# Nanobody swaps against an Arm DNA-binding domain-containing protein

The target, an Arm DNA-binding domain-containing protein from Cytophagia: MKITTYNRMEVLFRLRTARANDKKATIYCRCTVDGARGPEKSLNIHINKCEWNARQQQVASKDTMAAKTINIRLKEIGLSFDNAYLQLYQIGQDVTPQKLIAMVFGQPEKKLLDKAYRLFMSGL

The starting nanobody, numbered sequentially along its chain: QVQLQESGGGLVQPGGSLRLSCAASGSISSYNQLGWYRQPPGKQREWVATINSLGYAGYADSVKGRFAISRDNAKNTVYLQMNDLKPEDTAVYYCNAFRNGSGSWGQGTQVTVSS

Modelled complex:
């Protein structure tokens, strides 16, 4: 009997810089399912490199409102992956990092709404 | 645990449009993932679209460019705009809201696309 599905999915936040000496970096997200690594996704969150705690997976400057806001967003992203995983598992669909990323990080709502309005208007 | 009720389903011709609504019995602003799923006749339930608390919307490949999910927190309602409907979109559509590791499902609304 398998004891846990929790070990099948991992979410990791990583920093990327344009140059090695840059003081600022962008937070990226990577999802792995059963050892299969998905592509990294930019969160478009920019921080000073010295503020990042990779071990704790969060911004270390937790006394500022900006740091707290970022850490809440990172936690919400992690929960979104957990929820997406559980949803696919519950309905019996295969779980892949590509599908999880699509469920969590699709397109911004505004862009898709504009496209849907254009499609709707063209069909009238 | 909020209660969810779908509406807006019906019979429509191919190429037509429908807008599904999912009314929640309470606030949806605290839910970090809201979604639509569907169960075609004789098949298992499948993911259609999700919208998360970050404002991102994701879609299954079969509906990209034709469907749009949105949320109205003031009305505690989730929507699915379905355009350019095809016979393969025929299914019972279910709304889902996820918070704190548990989810709520609606009872479903039938969408039938047929000439």
């Amino acid at each position: 009997m398998k004891i846990t599905t929790y070990n099948r999915m991992e979410v990791l936040f990583r920093l990327r810089t344009a140059r090695a000496n840059d003081k600022k970096a962008t937070i990226y997200c990577r999802c792995t399912v059963d050892g299969a690594r998905g592509p990294e996704k930019s969160l478009n969150i920019h921080i000073n490199k010295c503020e990042w705690n990779a071990r704790q997976q969060q911004v270390a400057s937790k006394d500022t409102m900006a740091a707290k806001t970022i850490n809440i967003r990172l936690k919400e992203i992690g929960l979104s992956f957990d929820n997406a995983y559980l949803q696919l598992y519950q309905i019996g669909q295969d779980v892949t990092p590509q599908k999880l990323i699509a469920m969590v990080f699709g397109q911004p709502e505004k862009k898709l709404l504009d496209k849907a309005y254009r499609l709707f208007m063209s069909g009238l | 645990q909020v209660q969810l009720q779908e509406s807006g389903g019906g019979l429509v011709q191919p190429g037509g449009s429908l807008r599904l609504s999912c009314a929640a019995s309470g606030s949806i602003s605290s839910y970090n993932q809201l979604g639509w799923y569907r169960q075609p006749p004789g098949k298992q339930r499948e993911w259609v679209a999700t919208i998360n608390s970050l404002g991102y919307a994701g879609y299954a490949d079969s509906v990209k460019g034709r469907f749009a999910i949105s949320r109205d927190n003031a009305k505690n309602t989730v929507y699915l705009q379905m355009n350019d409907l095809k016979p393969e979109d025929t299914a019972v559509y279910y709304c889902n809201a996820f918070r704190n590791g548990s989810g709520s499902w609606g009872q479903g609304t039938q969408v039938t696309v047929s000439s």

All structures and binding outcomes here are computed predictions, not measurements.

## CDR2 and neighbouring CDR1

Q: Is the target predicted to be bound less tightly after G58T in CDR2?

A: Yes, much less. Gly58 lightly touches target Ala102 and Gly106, while the threonine candidate has no reliable pose, perhaps for lack of room. The starting design remains the current lead, which changes only when a candidate beats it.

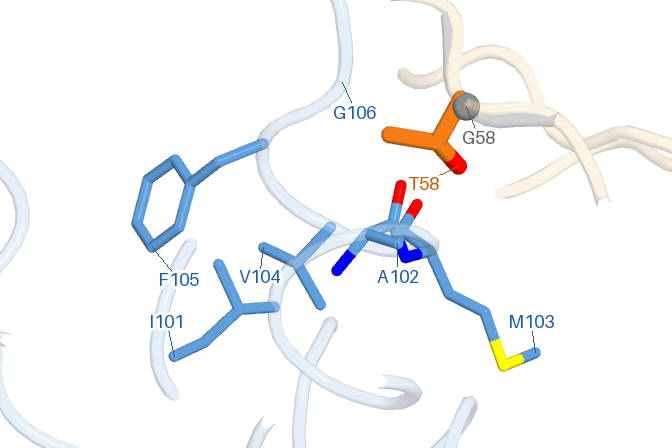
G58T overlaid on the earlier pose, with the old residue gray, the new orange, and target Ala102 and Gly106 among the blue residues. Only one of the repeated predictions is pictured each time, with dashes for its possible hydrogen bonds; the text follows the consensus of the predictions, so the two can differ.

Q: Where does Q33Y, in CDR1, stand against the current lead in predicted binding?

A: Far behind. Gln33 grazes target Ser80, Asn83, Ala84 and Met103. With tyrosine, the binder cannot be placed confidently, suggesting that the ring is too bulky here.

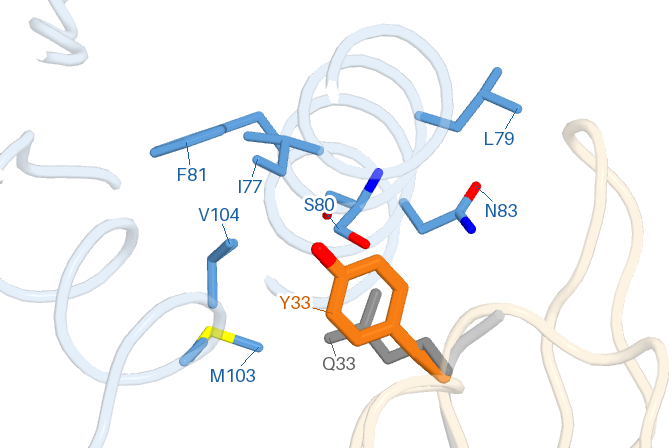
Q33Y overlaid on the earlier pose, with target Ser80, Asn83 and Met103.

Q: What would you expect N52D, in CDR2, to do to binding strength?

A: Probably nothing. Asn52 hydrogen-bonds to the backbone of target Val104, whereas aspartate keeps no steady contact. Binder Gln33 now packs against target Asn83, which may compensate.

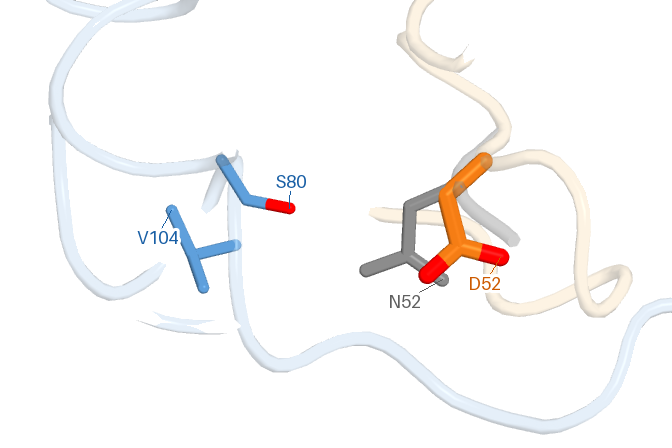
N52D with target Ser80 and Val104.

Q: A colleague expects the candidate with A57H and G58L, both in CDR2, to bind more poorly than the current lead. Do the predictions agree?

A: They do. Ala57 forms a backbone hydrogen bond with target Gln107, but this candidate has no dependable pose. Replacing Gly58 is suspect, though the two swaps cannot be separated.

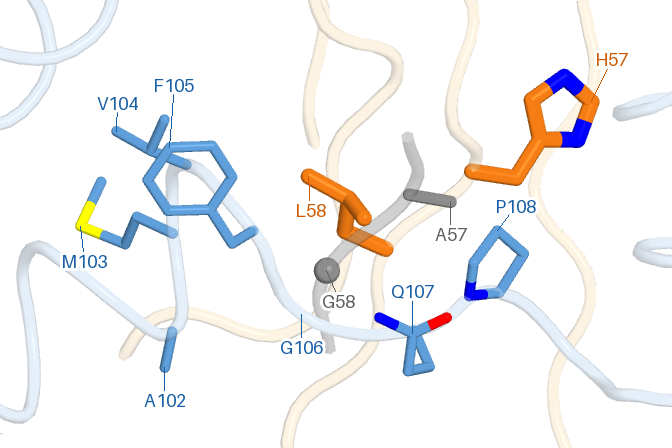
A57H and G58L with target Ala102 through Pro108.

Q: Does G58N loosen the modelled hold on the target?

A: Yes. Polar asparagine also leaves the pose uncertain. Position 58 may need glycine's small size or backbone freedom.

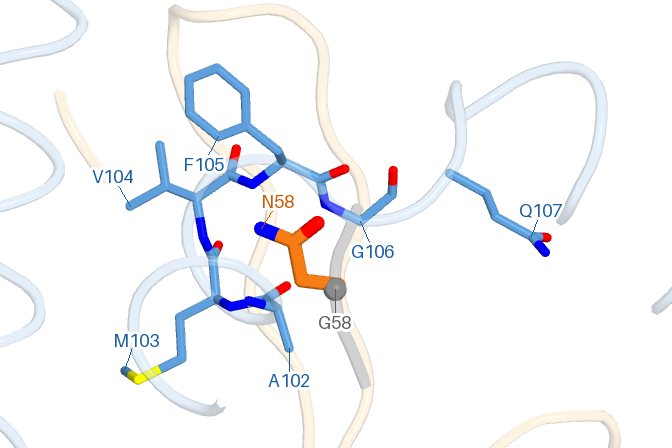
G58N overlaid on the earlier pose, with target Ala102 through Gln107.

## The CDR3 loop

Q: Where do the predictions place G101S relative to the current lead?

A: Far ahead, making it the current lead. Gly101 brushes target Asn83 and Leu86, while serine brushes Met1, Lys2, Ile3 and Leu86, which hardly explains the gain. The benefit may be indirect: binder Leu54 gains a backbone hydrogen bond to target Arg73 and packs against Glu76 and Ser80.

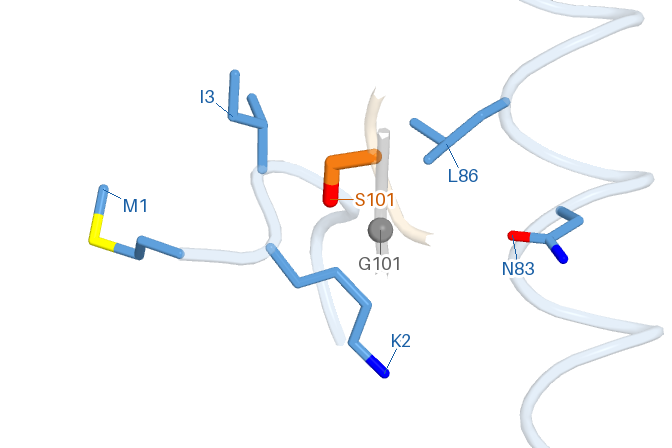
G101S with target Met1, Lys2, Ile3, Asn83 and Leu86.

Q: What effect, if any, is S101T expected to have on binding?

A: Probably none. Threonine trades serine's glancing contacts for packing against target Leu86. Either small hydroxyl side chain seems acceptable, and serine stays.

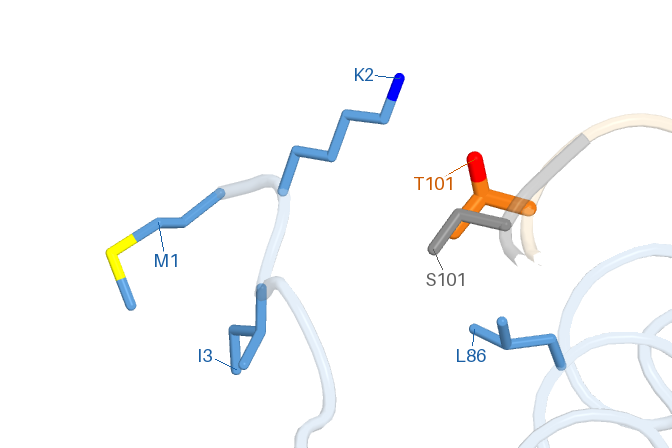
S101T with target Met1, Lys2, Ile3 and Leu86.

## Contacts across the CDR loops

Q: Is it true that G55Y, in CDR2, is predicted to bind more poorly than the current lead?

A: Yes, far more poorly. Gly55 makes a backbone-to-backbone hydrogen bond with target Glu109, but tyrosine holds no steady contact. Binder Ile51 also leaves Glu109, and Leu54 loses its bond to target Arg73. The loop's shape may depend on glycine.

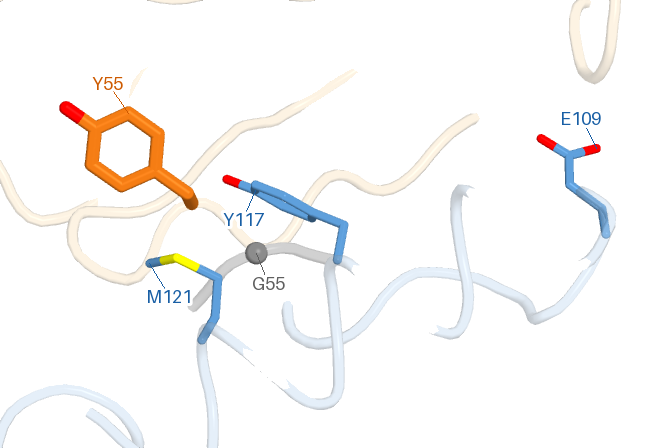
G55Y with target Glu109, Tyr117 and Met121.

Q: Is predicted binding weaker after N32Q in CDR1 and F98W in CDR3?

A: No, it is about equal. Gln32 hydrogen-bonds to target Asn83, which Asn32 only grazes. Trp98 keeps phenylalanine's packing against target Leu86 and Gln87 but trades Asn83 for Gln90. With no net gain, neither swap is kept.

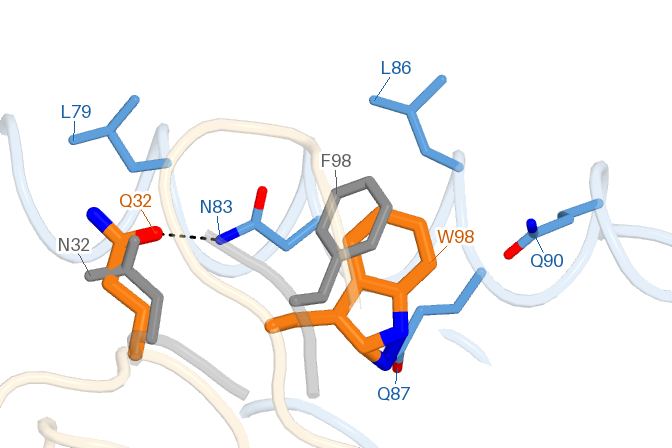
N32Q and F98W with target Asn83, Leu86, Gln87 and Gln90.

Q: How does the candidate with Y56I in CDR2 and S101E in CDR3 compare in predicted binding?

A: It falls far behind. Tyr56 rests against target Phe105, Gln107 and Pro108, while isoleucine retains only Phe105. Glu101 gains a backbone hydrogen bond to target Asn83 but brings its negative charge near Asp82. Lost packing and repulsion could both contribute.

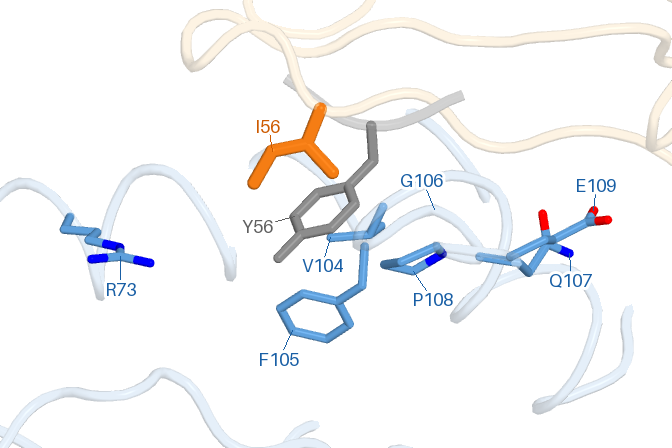
Y56I with target Phe105, Gln107 and Pro108.

Q: What would you expect N32S and G55V together to do to binding?

A: Probably weaken it greatly. Ser32 hydrogen-bonds to target Asn83, but Val55 loses the backbone bond to Glu109, and binder Thr50, Ile51 and Leu54 lose contacts too. The resemblance to G55Y points toward position 55, without isolating it.

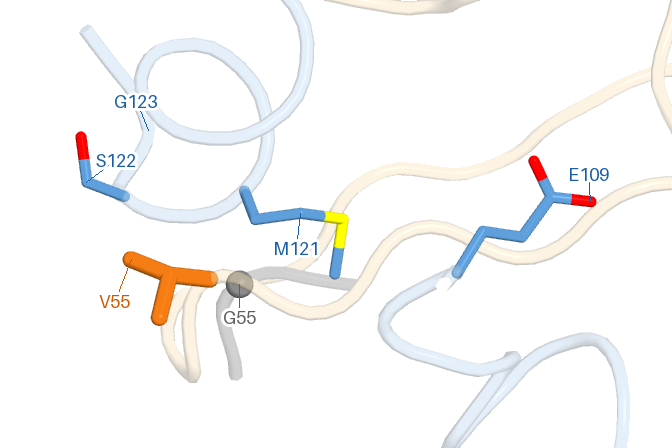
G55V with target Glu109, Met121, Ser122 and Gly123.

## Along the CDR2 strand

Q: My colleague thinks Y56M binds more poorly than the current lead. Is that the prediction?

A: It is. Of tyrosine's target partners, methionine keeps only Phe105. The pose shifts, and binder Ile51 and Leu54 lose contacts, although Tyr59 and Lys64 gain some with target Gln107. A flexible chain apparently cannot replace the broad ring.

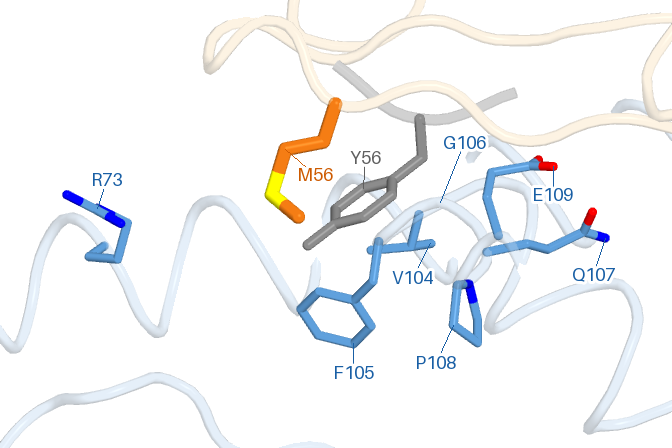
Y56M with target Phe105, Gln107 and Pro108.

Q: Is the target expected to be held less tightly after S53R and Y56L?

A: Yes. Ser53 only grazes target Ser80, whereas arginine forms a salt bridge with Glu76. However, Leu56 merely brushes target Phe105 and Gly106, the pose moves, and binder Thr50 loses its hydrogen bond to the backbone of target Met103. The bridge seems unable to offset these losses.

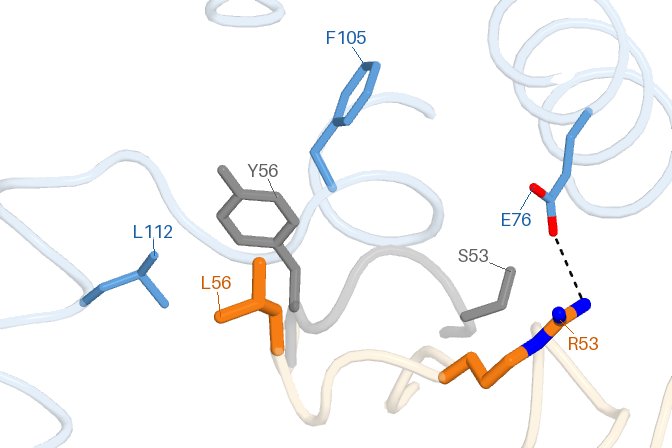
S53R and Y56L with target Glu76 and Phe105, the old binder overlaid on the new pose.

Q: Where does L54I stand in predicted binding?

A: Level with the current lead, so leucine stays. Isoleucine preserves the backbone bond to target Arg73 and packing against Glu76 and Ile77, exchanging packing on Arg73 and Ser80 for Phe105. Either hydrophobic shape seems to fit.

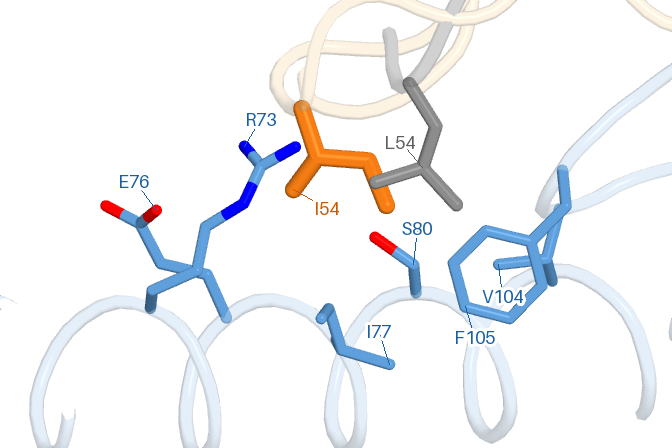
L54I with target Arg73, Glu76, Ile77, Ser80 and Phe105.

Q: What are T50V and Y56R together expected to do to binding?

A: Probably weaken it sharply. Valine packs against target Met103 but lacks the hydroxyl with which threonine bonds to its backbone. Arg56 makes only faint contact with target Phe105, giving up tyrosine's packing. Either loss could matter.

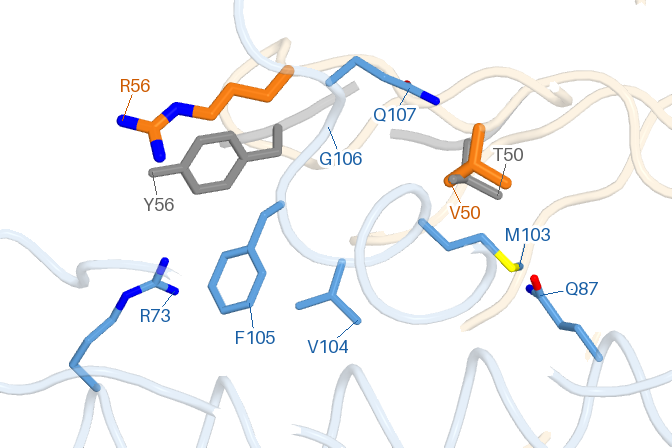
T50V and Y56R with target Met103, Phe105 and Gln107.

Q: Is it true that L54I with A57L is predicted to bind more poorly than the current lead?

A: No, it binds more strongly in the model and becomes the current lead, with both swaps. Leu57 keeps alanine's backbone bond to target Gln107, adds one to Gly106, and packs against Gln107 and Glu109. Binder Tyr56 also gains contact with target Val104. Since L54I alone makes little difference, A57L probably supplies the gain.

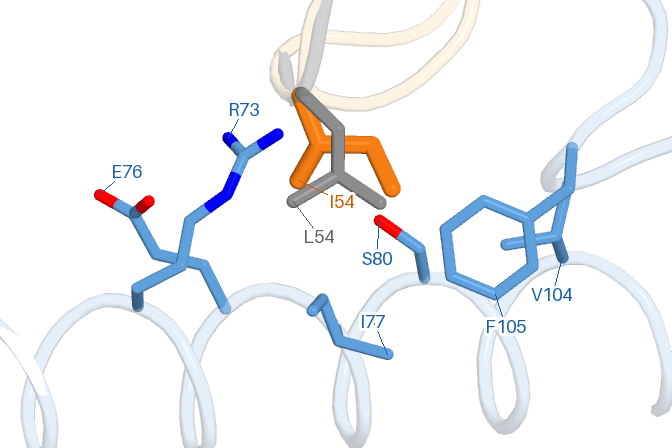
The L54I swap of this pair, with target Arg73, Glu76, Ile77 and Phe105.

Q: Do Y56P and L57I loosen the predicted hold?

A: Yes, greatly. Pro56 packs only against target Phe105, Ile57 loses both backbone bonds, and binder Gly55 loses its bond to target Glu109. Proline's rigidity and isoleucine's branching near the backbone may each disturb the strand pairing.

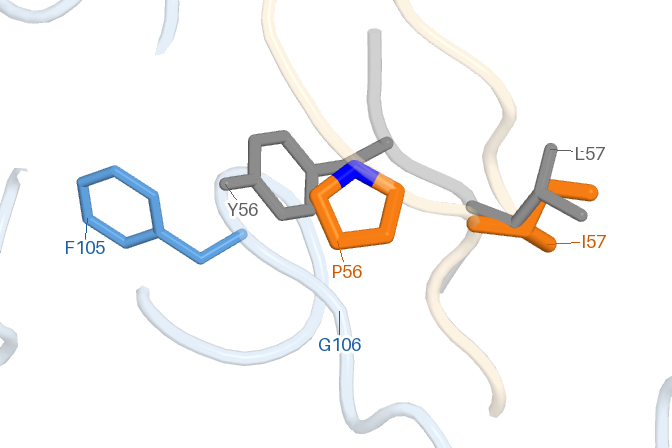
Y56P and L57I with target Phe105 and Gly106, the old binder overlaid on the new pose.

## The flanks of CDR2 and CDR3

Q: Where does the candidate with Y59M in CDR2 and N96D in CDR3 stand in predicted binding?

A: Far behind the current lead. Tyr59 packs against target Gln107, and Asn96 hydrogen-bonds to target Gln87. The candidate yields no trustworthy pose, so its contacts cannot show which swap is responsible.

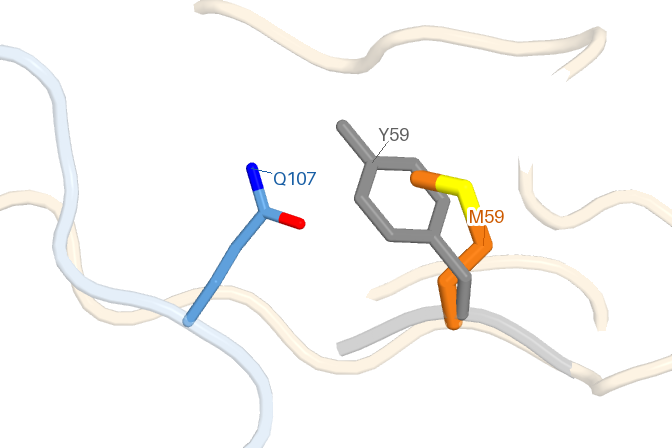
Y59M overlaid on the earlier pose, with target Gln107.

## The whole interface

The best design carries L54I, A57L and G101S: QVQLQESGGGLVQPGGSLRLSCAASGSISSYNQLGWYRQPPGKQREWVATINSIGYLGYADSVKGRFAISRDNAKNTVYLQMNDLKPEDTAVYYCNAFRNSSGSWGQGTQVTVSS

It is predicted to bind far better than the start, with a moderately confident interface.

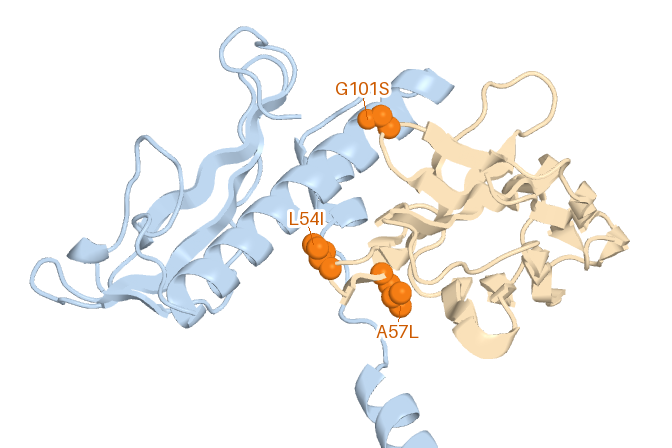
The final complex, target pale blue and binder pale orange, with side chains that differ from the start as orange spheres.

The predictions favor a CDR2 that follows the target's backbone from Met103 to Glu109. On the binder, that means glycine at 55 and 58, a broad tyrosine ring at 56, and leucine at 57 for packing alongside its backbone bonds. Leucine or isoleucine suits position 54, against target Glu76 and Ile77. Thr50 and Asn52 add hydrogen bonds, though the latter seems dispensable.

In CDR3, the predictions favor serine or threonine at 101 and accommodate an aromatic ring at 98, beside target Leu86 and Gln87. Binder Asn96 bonds to target Gln87. Framework residues Tyr37, Arg45 and Trp105, none of them varied here, pack against target Ile91, while binder Trp47 meets target Lys99, Ala102 and Met103.

The predictions argue against replacing Gly55, Tyr56 or Gly58, and against a bulky ring at binder position 33. Negative charge near target Asp82 is also suspect, though it appears only in a double swap.